Q: How can a small helical binder cover exposed aromatic rings while also satisfying the charged and polar groups beside them? That is the problem at this site on a glutaredoxin from Pseudomonadota.

The target: MSRSVLDQSCIHPSAVSSVGGGYQETLNEVQQALAENSIVVVGMAQNPFCRKARQQLQKSGHSFCDLSYGSYFSQWHRRLAIKLWSGWPSLPMVFVNGVLIGGANELQALASSGELDTLLSDKK

The starting 86-residue minibinder: GLSYEELLERVRRVIRRFARELKKEGVELSEPIIEMLAEELASLIAYNPSYSVKEIIKDFFKDVLDELGLDREKTKKVIKGFFNLR

A: It begins by laying its second and third helices across target F49, Y72 and F73. Every structure and binding effect described here is a computational prediction, not a measurement.

Q: The first binder mutant has L to F at position 37, L to I at 44, I to L at 56 and E to P at 67. Originally, 37 touches target F73, 44 P48 and F49, 56 F49, and 67 S71 and F73. Does it hold on more tightly?

A: Seemingly not; its predicted grip loosens greatly. No reliable pose emerges. Proline may disrupt the third helix, though no mutation is isolated.

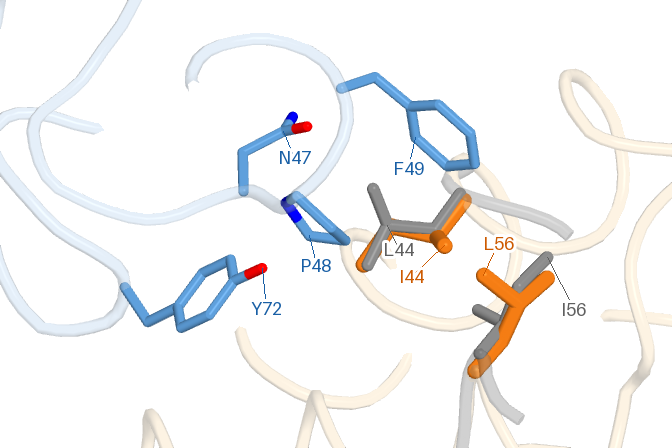
L to I at 44 and I to L at 56, overlaid on the earlier pose near target P48 and F49, with old side chains gray, new ones orange and target residues blue. Only one of the repeated predictions is pictured each time, with dashes for its possible hydrogen bonds; a bond that most other predictions lack is treated as absent in the text.

Q: Take Y to F at position 47, N to K at 48, D to F at 63 and L to F at 68. Their respective target partners are P89 and S90; F49 and N105; Q46, R51 and Y72; and F73. Does the binder become less sticky?

A: Yes, far less sticky in the prediction. The pose changes, putting binder F47 on target Y72, K48 on F73, F63 around W76 and F68 on I11. Losing polar anchors may allow the move.

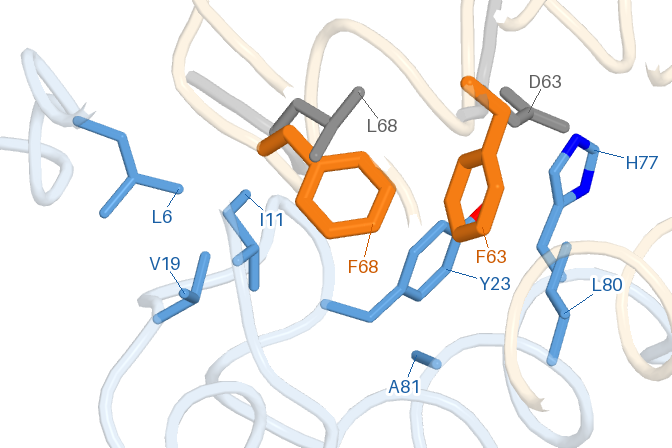
D to F at 63 and L to F at 68 near target I11, Y23 and H77, with the old binder overlaid on the new pose.

Q: Consider M to I at position 36, N to H at 48, D to S at 63 and E to D at 67, whose target partners include W76, N105, R51 and S71, respectively. Does this retain, exceed or fall short of the running best's binding?

A: It is predicted to fall far short. Without a dependable pose, contacts cannot explain why.

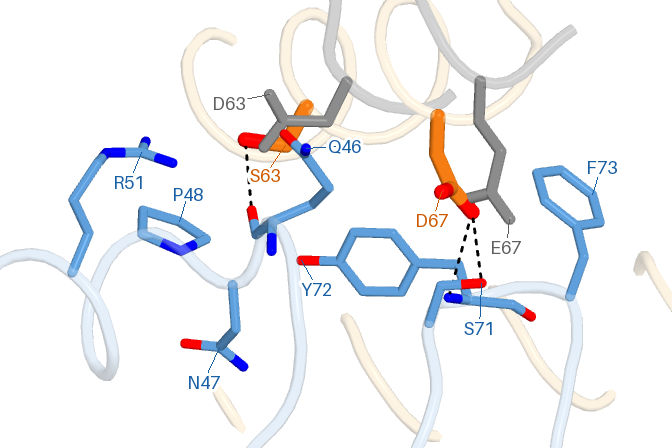
E to D at 67 and D to S at 63, near target R51 and S71.

Q: Binder I33 touches target F73, and binder D59 touches target P48. True or false: I to Q at position 33 with D to E at 59 favors binding.

A: True, as predicted, and this becomes the running best. Both contacts persist, and E59 adds a salt bridge to target R51. Its extra reach probably helps, although Q33 may contribute.

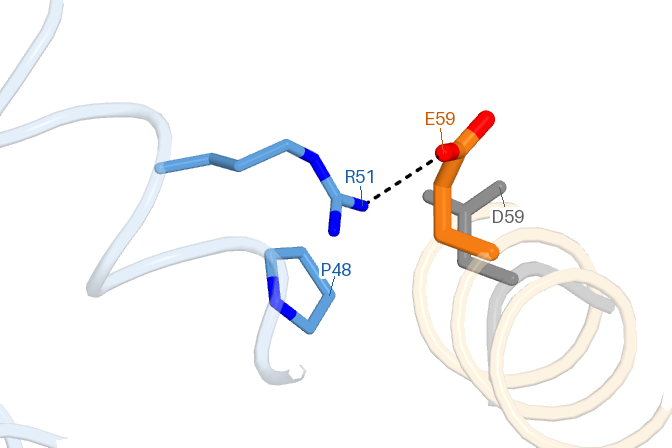
D to E at 59, beside target P48 and R51.

Q: Does L to S at position 44 with I to T at 56 strengthen the hold? Both old residues meet target F49, and 44 also meets P48.

A: No, predicted binding stays roughly level, so neither is kept. Both still touch target F49, but 44 leaves P48. New links to target K83, S90 and W88 may offset that and a lost hydrogen bond to N105.

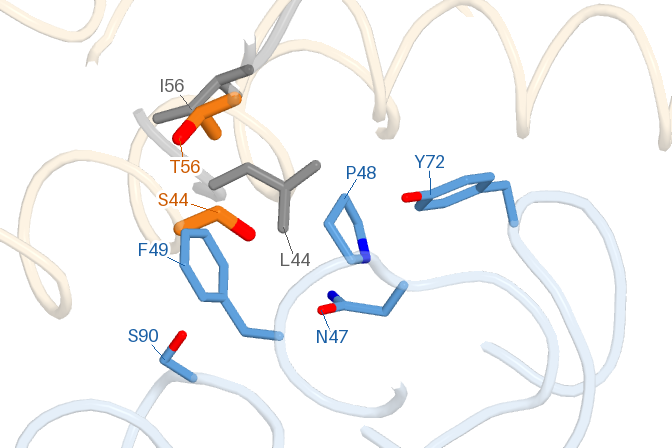
L to S at 44 and I to T at 56, near target P48 and F49.

Q: Binder E67 hydrogen-bonds to target S71 and the backbone of Y72 and F73. Is E to Y at position 67 tighter or looser?

A: Looser, by prediction. The ring rests against those residues and target Q46 without the hydrogen bonds, suggesting that packing cannot replace them.

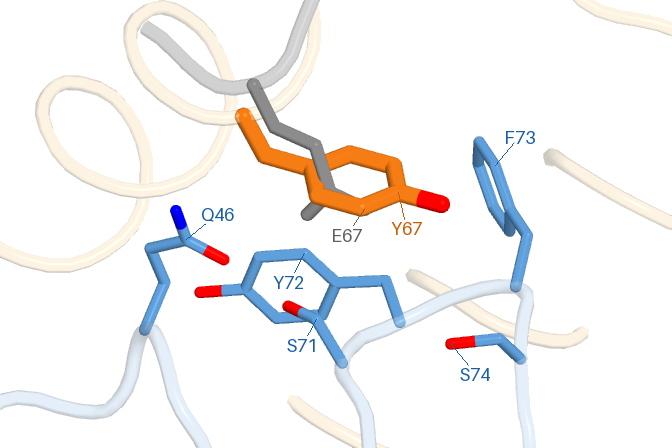
E to Y at 67, beside target S71, Y72 and F73.

Q: Binder F60 lies against target Y72. Does F to Y at position 60 grip more tightly?

A: Seemingly not; the modelled grip is much looser. The ring still meets Y72, while binder E40 switches its salt bridge from target R79 to K83. The added hydroxyl may be costly to bury.

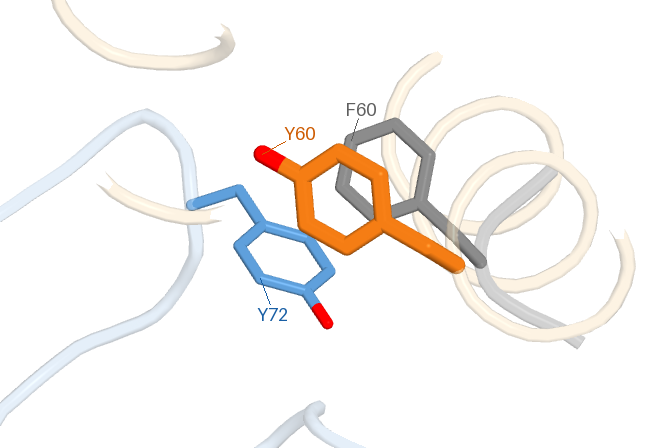
F to Y at 60, beside target Y72.

Q: Binder M36 touches target F73 and W76. With M to N at position 36, is the binder less sticky?

A: No, it is predicted to be stickier, and becomes the running best. N36 keeps only W76, and binder E67 loses its bond to the target F73 backbone, so the contacts do not explain the gain.

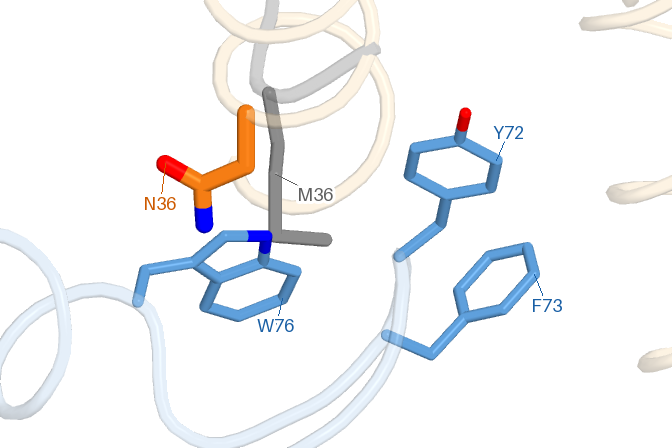
M to N at 36, near target F73 and W76.

Q: Now take S to T at position 30, E to D at 40, L to M at 44 and F to M at 60. Position 30 has no steady partner; 40 meets target Y72, W76 and R79, 44 meets P48 and F49, and 60 meets Y72. Does this retain, exceed or fall short of the running best?

A: It exceeds it in computed binding, and all four carry forward. Binder M44 spans target P48, F49 and Y72, while M60 keeps Y72, D40 only grazes the surface and T30 stays free. Binder S43 gains a hydrogen bond to target S90, and Y47 reaches target W88. Flexible methionines may fit the rings better, but the credit cannot be divided.

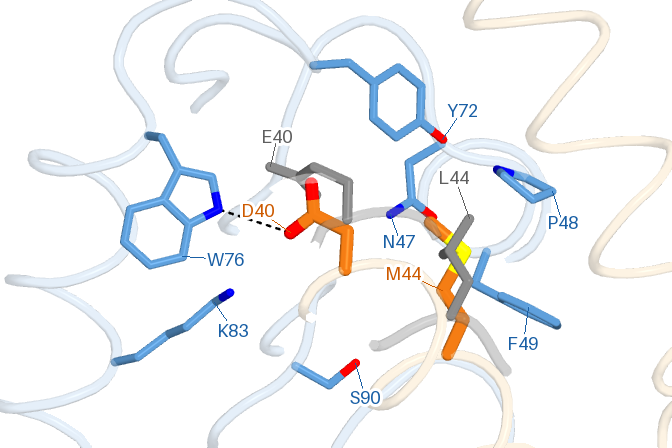
L to M at 44 and E to D at 40, near target F49, Y72 and W76.

Q: Next come D to N at position 40, M to L at 60, E to S at 67 and L to Q at 68. Currently 40 grazes the target, 60 touches its Y72, 67 bonds to its S71 loop and 68 touches its F73. True or false: these favor binding.

A: False; they are predicted to disfavor it strongly, with no trustworthy pose. Shortening 67 and making 68 polar may release that loop.

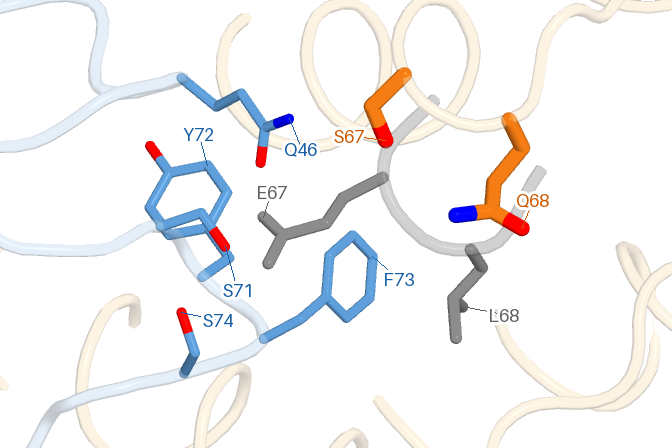
E to S at 67 and L to Q at 68, near target S71 and F73.

Q: What about Q to L at position 33, E to D at 39, M to I at 60 and E to D at 67? The old residues meet target F73, W76 (faintly), Y72 and the S71 loop, respectively. Does the hold strengthen?

A: No, predicted binding gets much weaker. Binder L33 adds target W76 and I60 adds P48, but D39 has no steady partner and D67 misses the F73 backbone. Packing lost at binder 37, 44 and 47 may also matter.

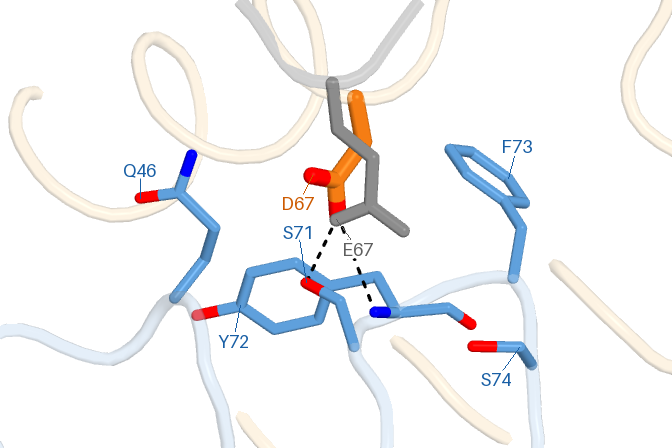
E to D at 67, beside target S71, Y72 and F73.

Q: Binder N48 touches target F49, and V64 touches target Y72 and F73. Is N to M at position 48 with V to L at 64 tighter or looser?

A: Far looser, as modelled. Those contacts remain and M48 adds target A104 and N105, but binder 43, 44 and 47 each lose an interaction. The extra bulk may displace the second helix.

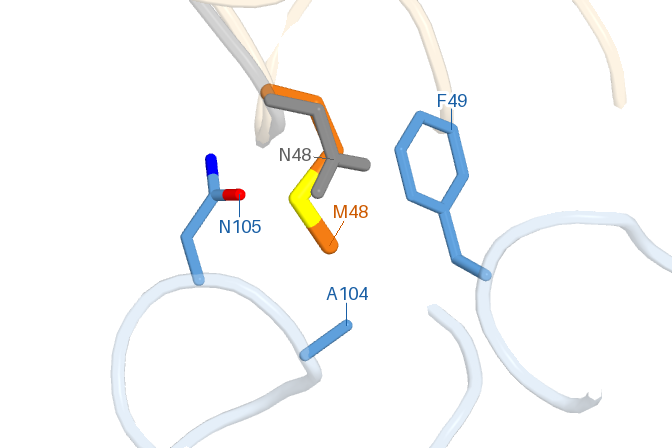
N to M at 48, near target F49, A104 and N105.

Q: Consider R to E at position 20, N to P at 36, D to F at 63 and E to D at 67. Position 20 has no steady partner; 36 meets target W76, 63 meets Q46, R51 and Y72, and 67 the S71 loop. Does this mutant hold more tightly?

A: Seemingly not; its computed grip loosens sharply. Binder E20 stays free and P36 keeps target W76. F63 meets target Q46 and P48 without the R51 salt bridge, and D67 bonds to Q46 but misses the F73 backbone. Those losses, or proline straining the helix, could be responsible.

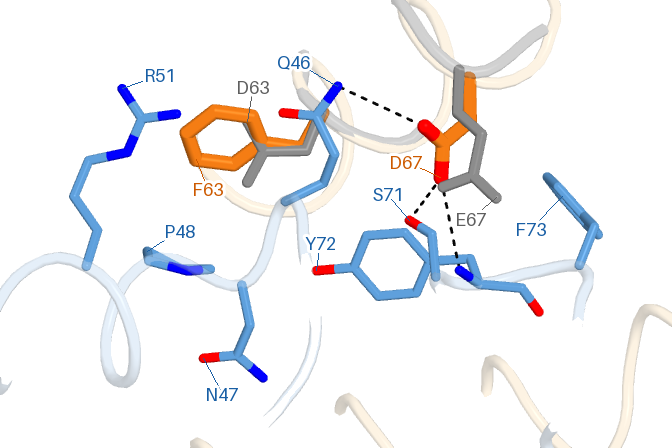
E to D at 67 and D to F at 63, near target Q46, R51 and S71.

Q: Binder M44 spans target P48, F49 and Y72, and L68 touches target F73. With M to S at position 44 and L to V at 68, is the binder less sticky?

A: Yes, much less, by prediction. S44 keeps only F49, while V68 still reaches F73. Serine was tolerated earlier in a different setting, so the cost may lie in losing methionine's wider reach, shortening 68, or both.

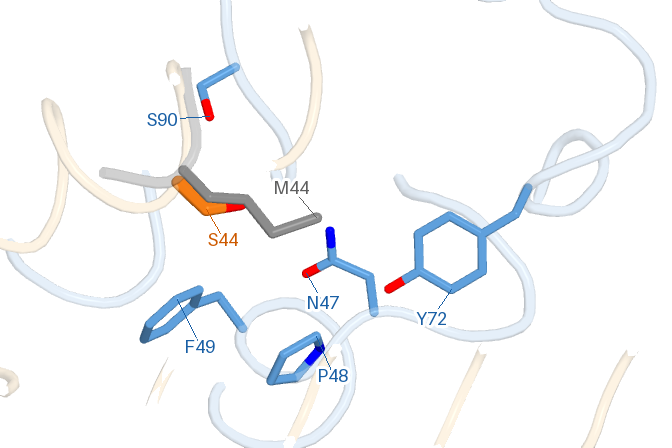
M to S at 44, near target P48, F49 and Y72.

Q: Binder D40 grazes target Y72, W76 and K83, while E67 bonds to the target's S71 loop. Does D to Q at position 40 with E to Q at 67 retain, exceed or fall short of the running best?

A: Its predicted binding falls far short. Both glutamines bond to the target Y72 backbone, and Q67 also to Q46 and S71, but no longer to F73. Neutral amides may be poor substitutes for the acids.

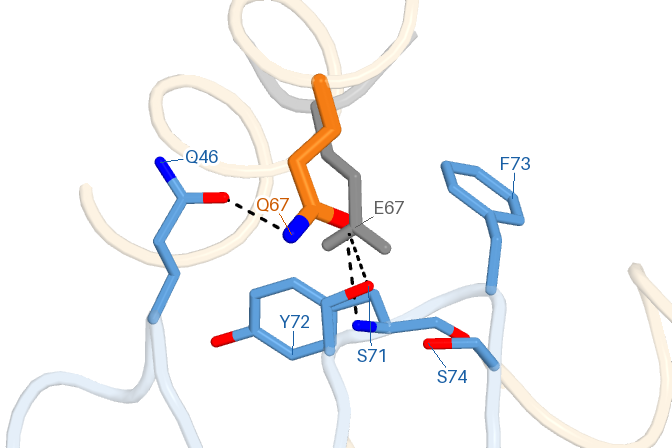
E to Q at 67, beside target Q46, S71 and F73.

Q: Take N to T at position 36, L to F at 37, I to V at 56 and D to E at 63. Their respective target partners are W76; Y72 and F73; F49; and Q46, R51 and Y72. True or false: these favor binding.

A: False; binding is expected to suffer greatly. No convincing pose emerges. Phenylalanine at 37 may crowd the rings, but it is never tested alone.

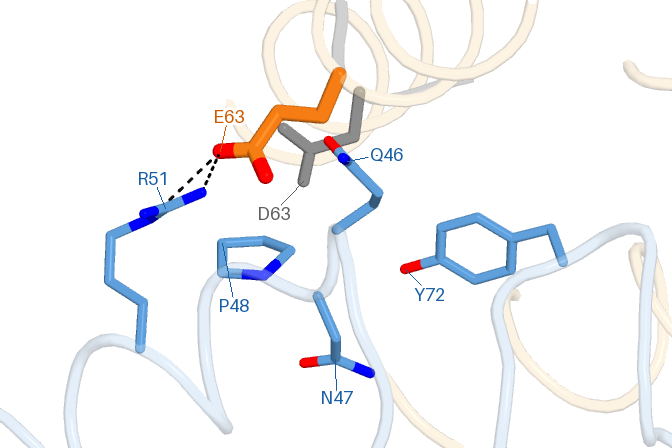
D to E at 63, near target Q46, R51 and Y72.

Q: Which design is best overall?

A: The binder carrying T30, Q33, N36, D40, M44, E59 and M60, which has a confidently modelled interface and is predicted to bind far better than the start.

Its sequence: GLSYEELLERVRRVIRRFARELKKEGVELTEPQIENLAEDLASMIAYNPSYSVKEIIKEMFKDVLDELGLDREKTKKVIKGFFNLR

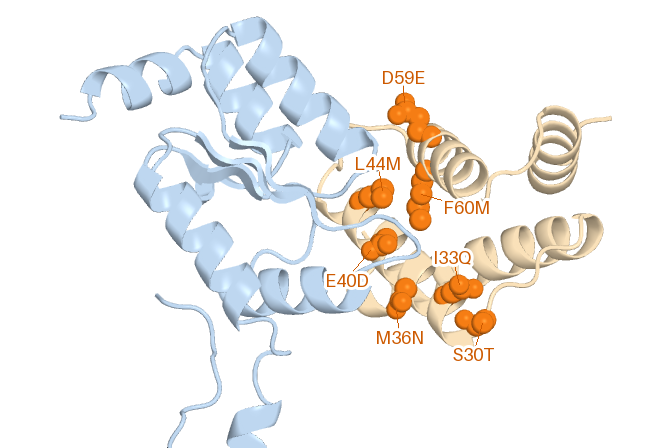
The final complex, with the target pale blue, the binder pale orange and mutated side chains as orange spheres.

Q: What does this target want from a binder?

A: The predictions favor a nonpolar center edged with acids. Binder L37, M44, I56, M60, V64 and L68 cover target F49, Y72 and F73. Binder E59 and D63 pair with target R51, while E67 hydrogen-bonds to the target's S71 loop. Binder S43 and Y47 engage the target around S90, and polar amides suit positions 33 and 36.

They disfavor tyrosine at 60 or 67, and every mutant replacing D63, E67 or L68 fares worse. Helix prolines and extra bulk at 37 or 64 also look risky. Apart from the tyrosines, though, these warnings rest on combined mutations.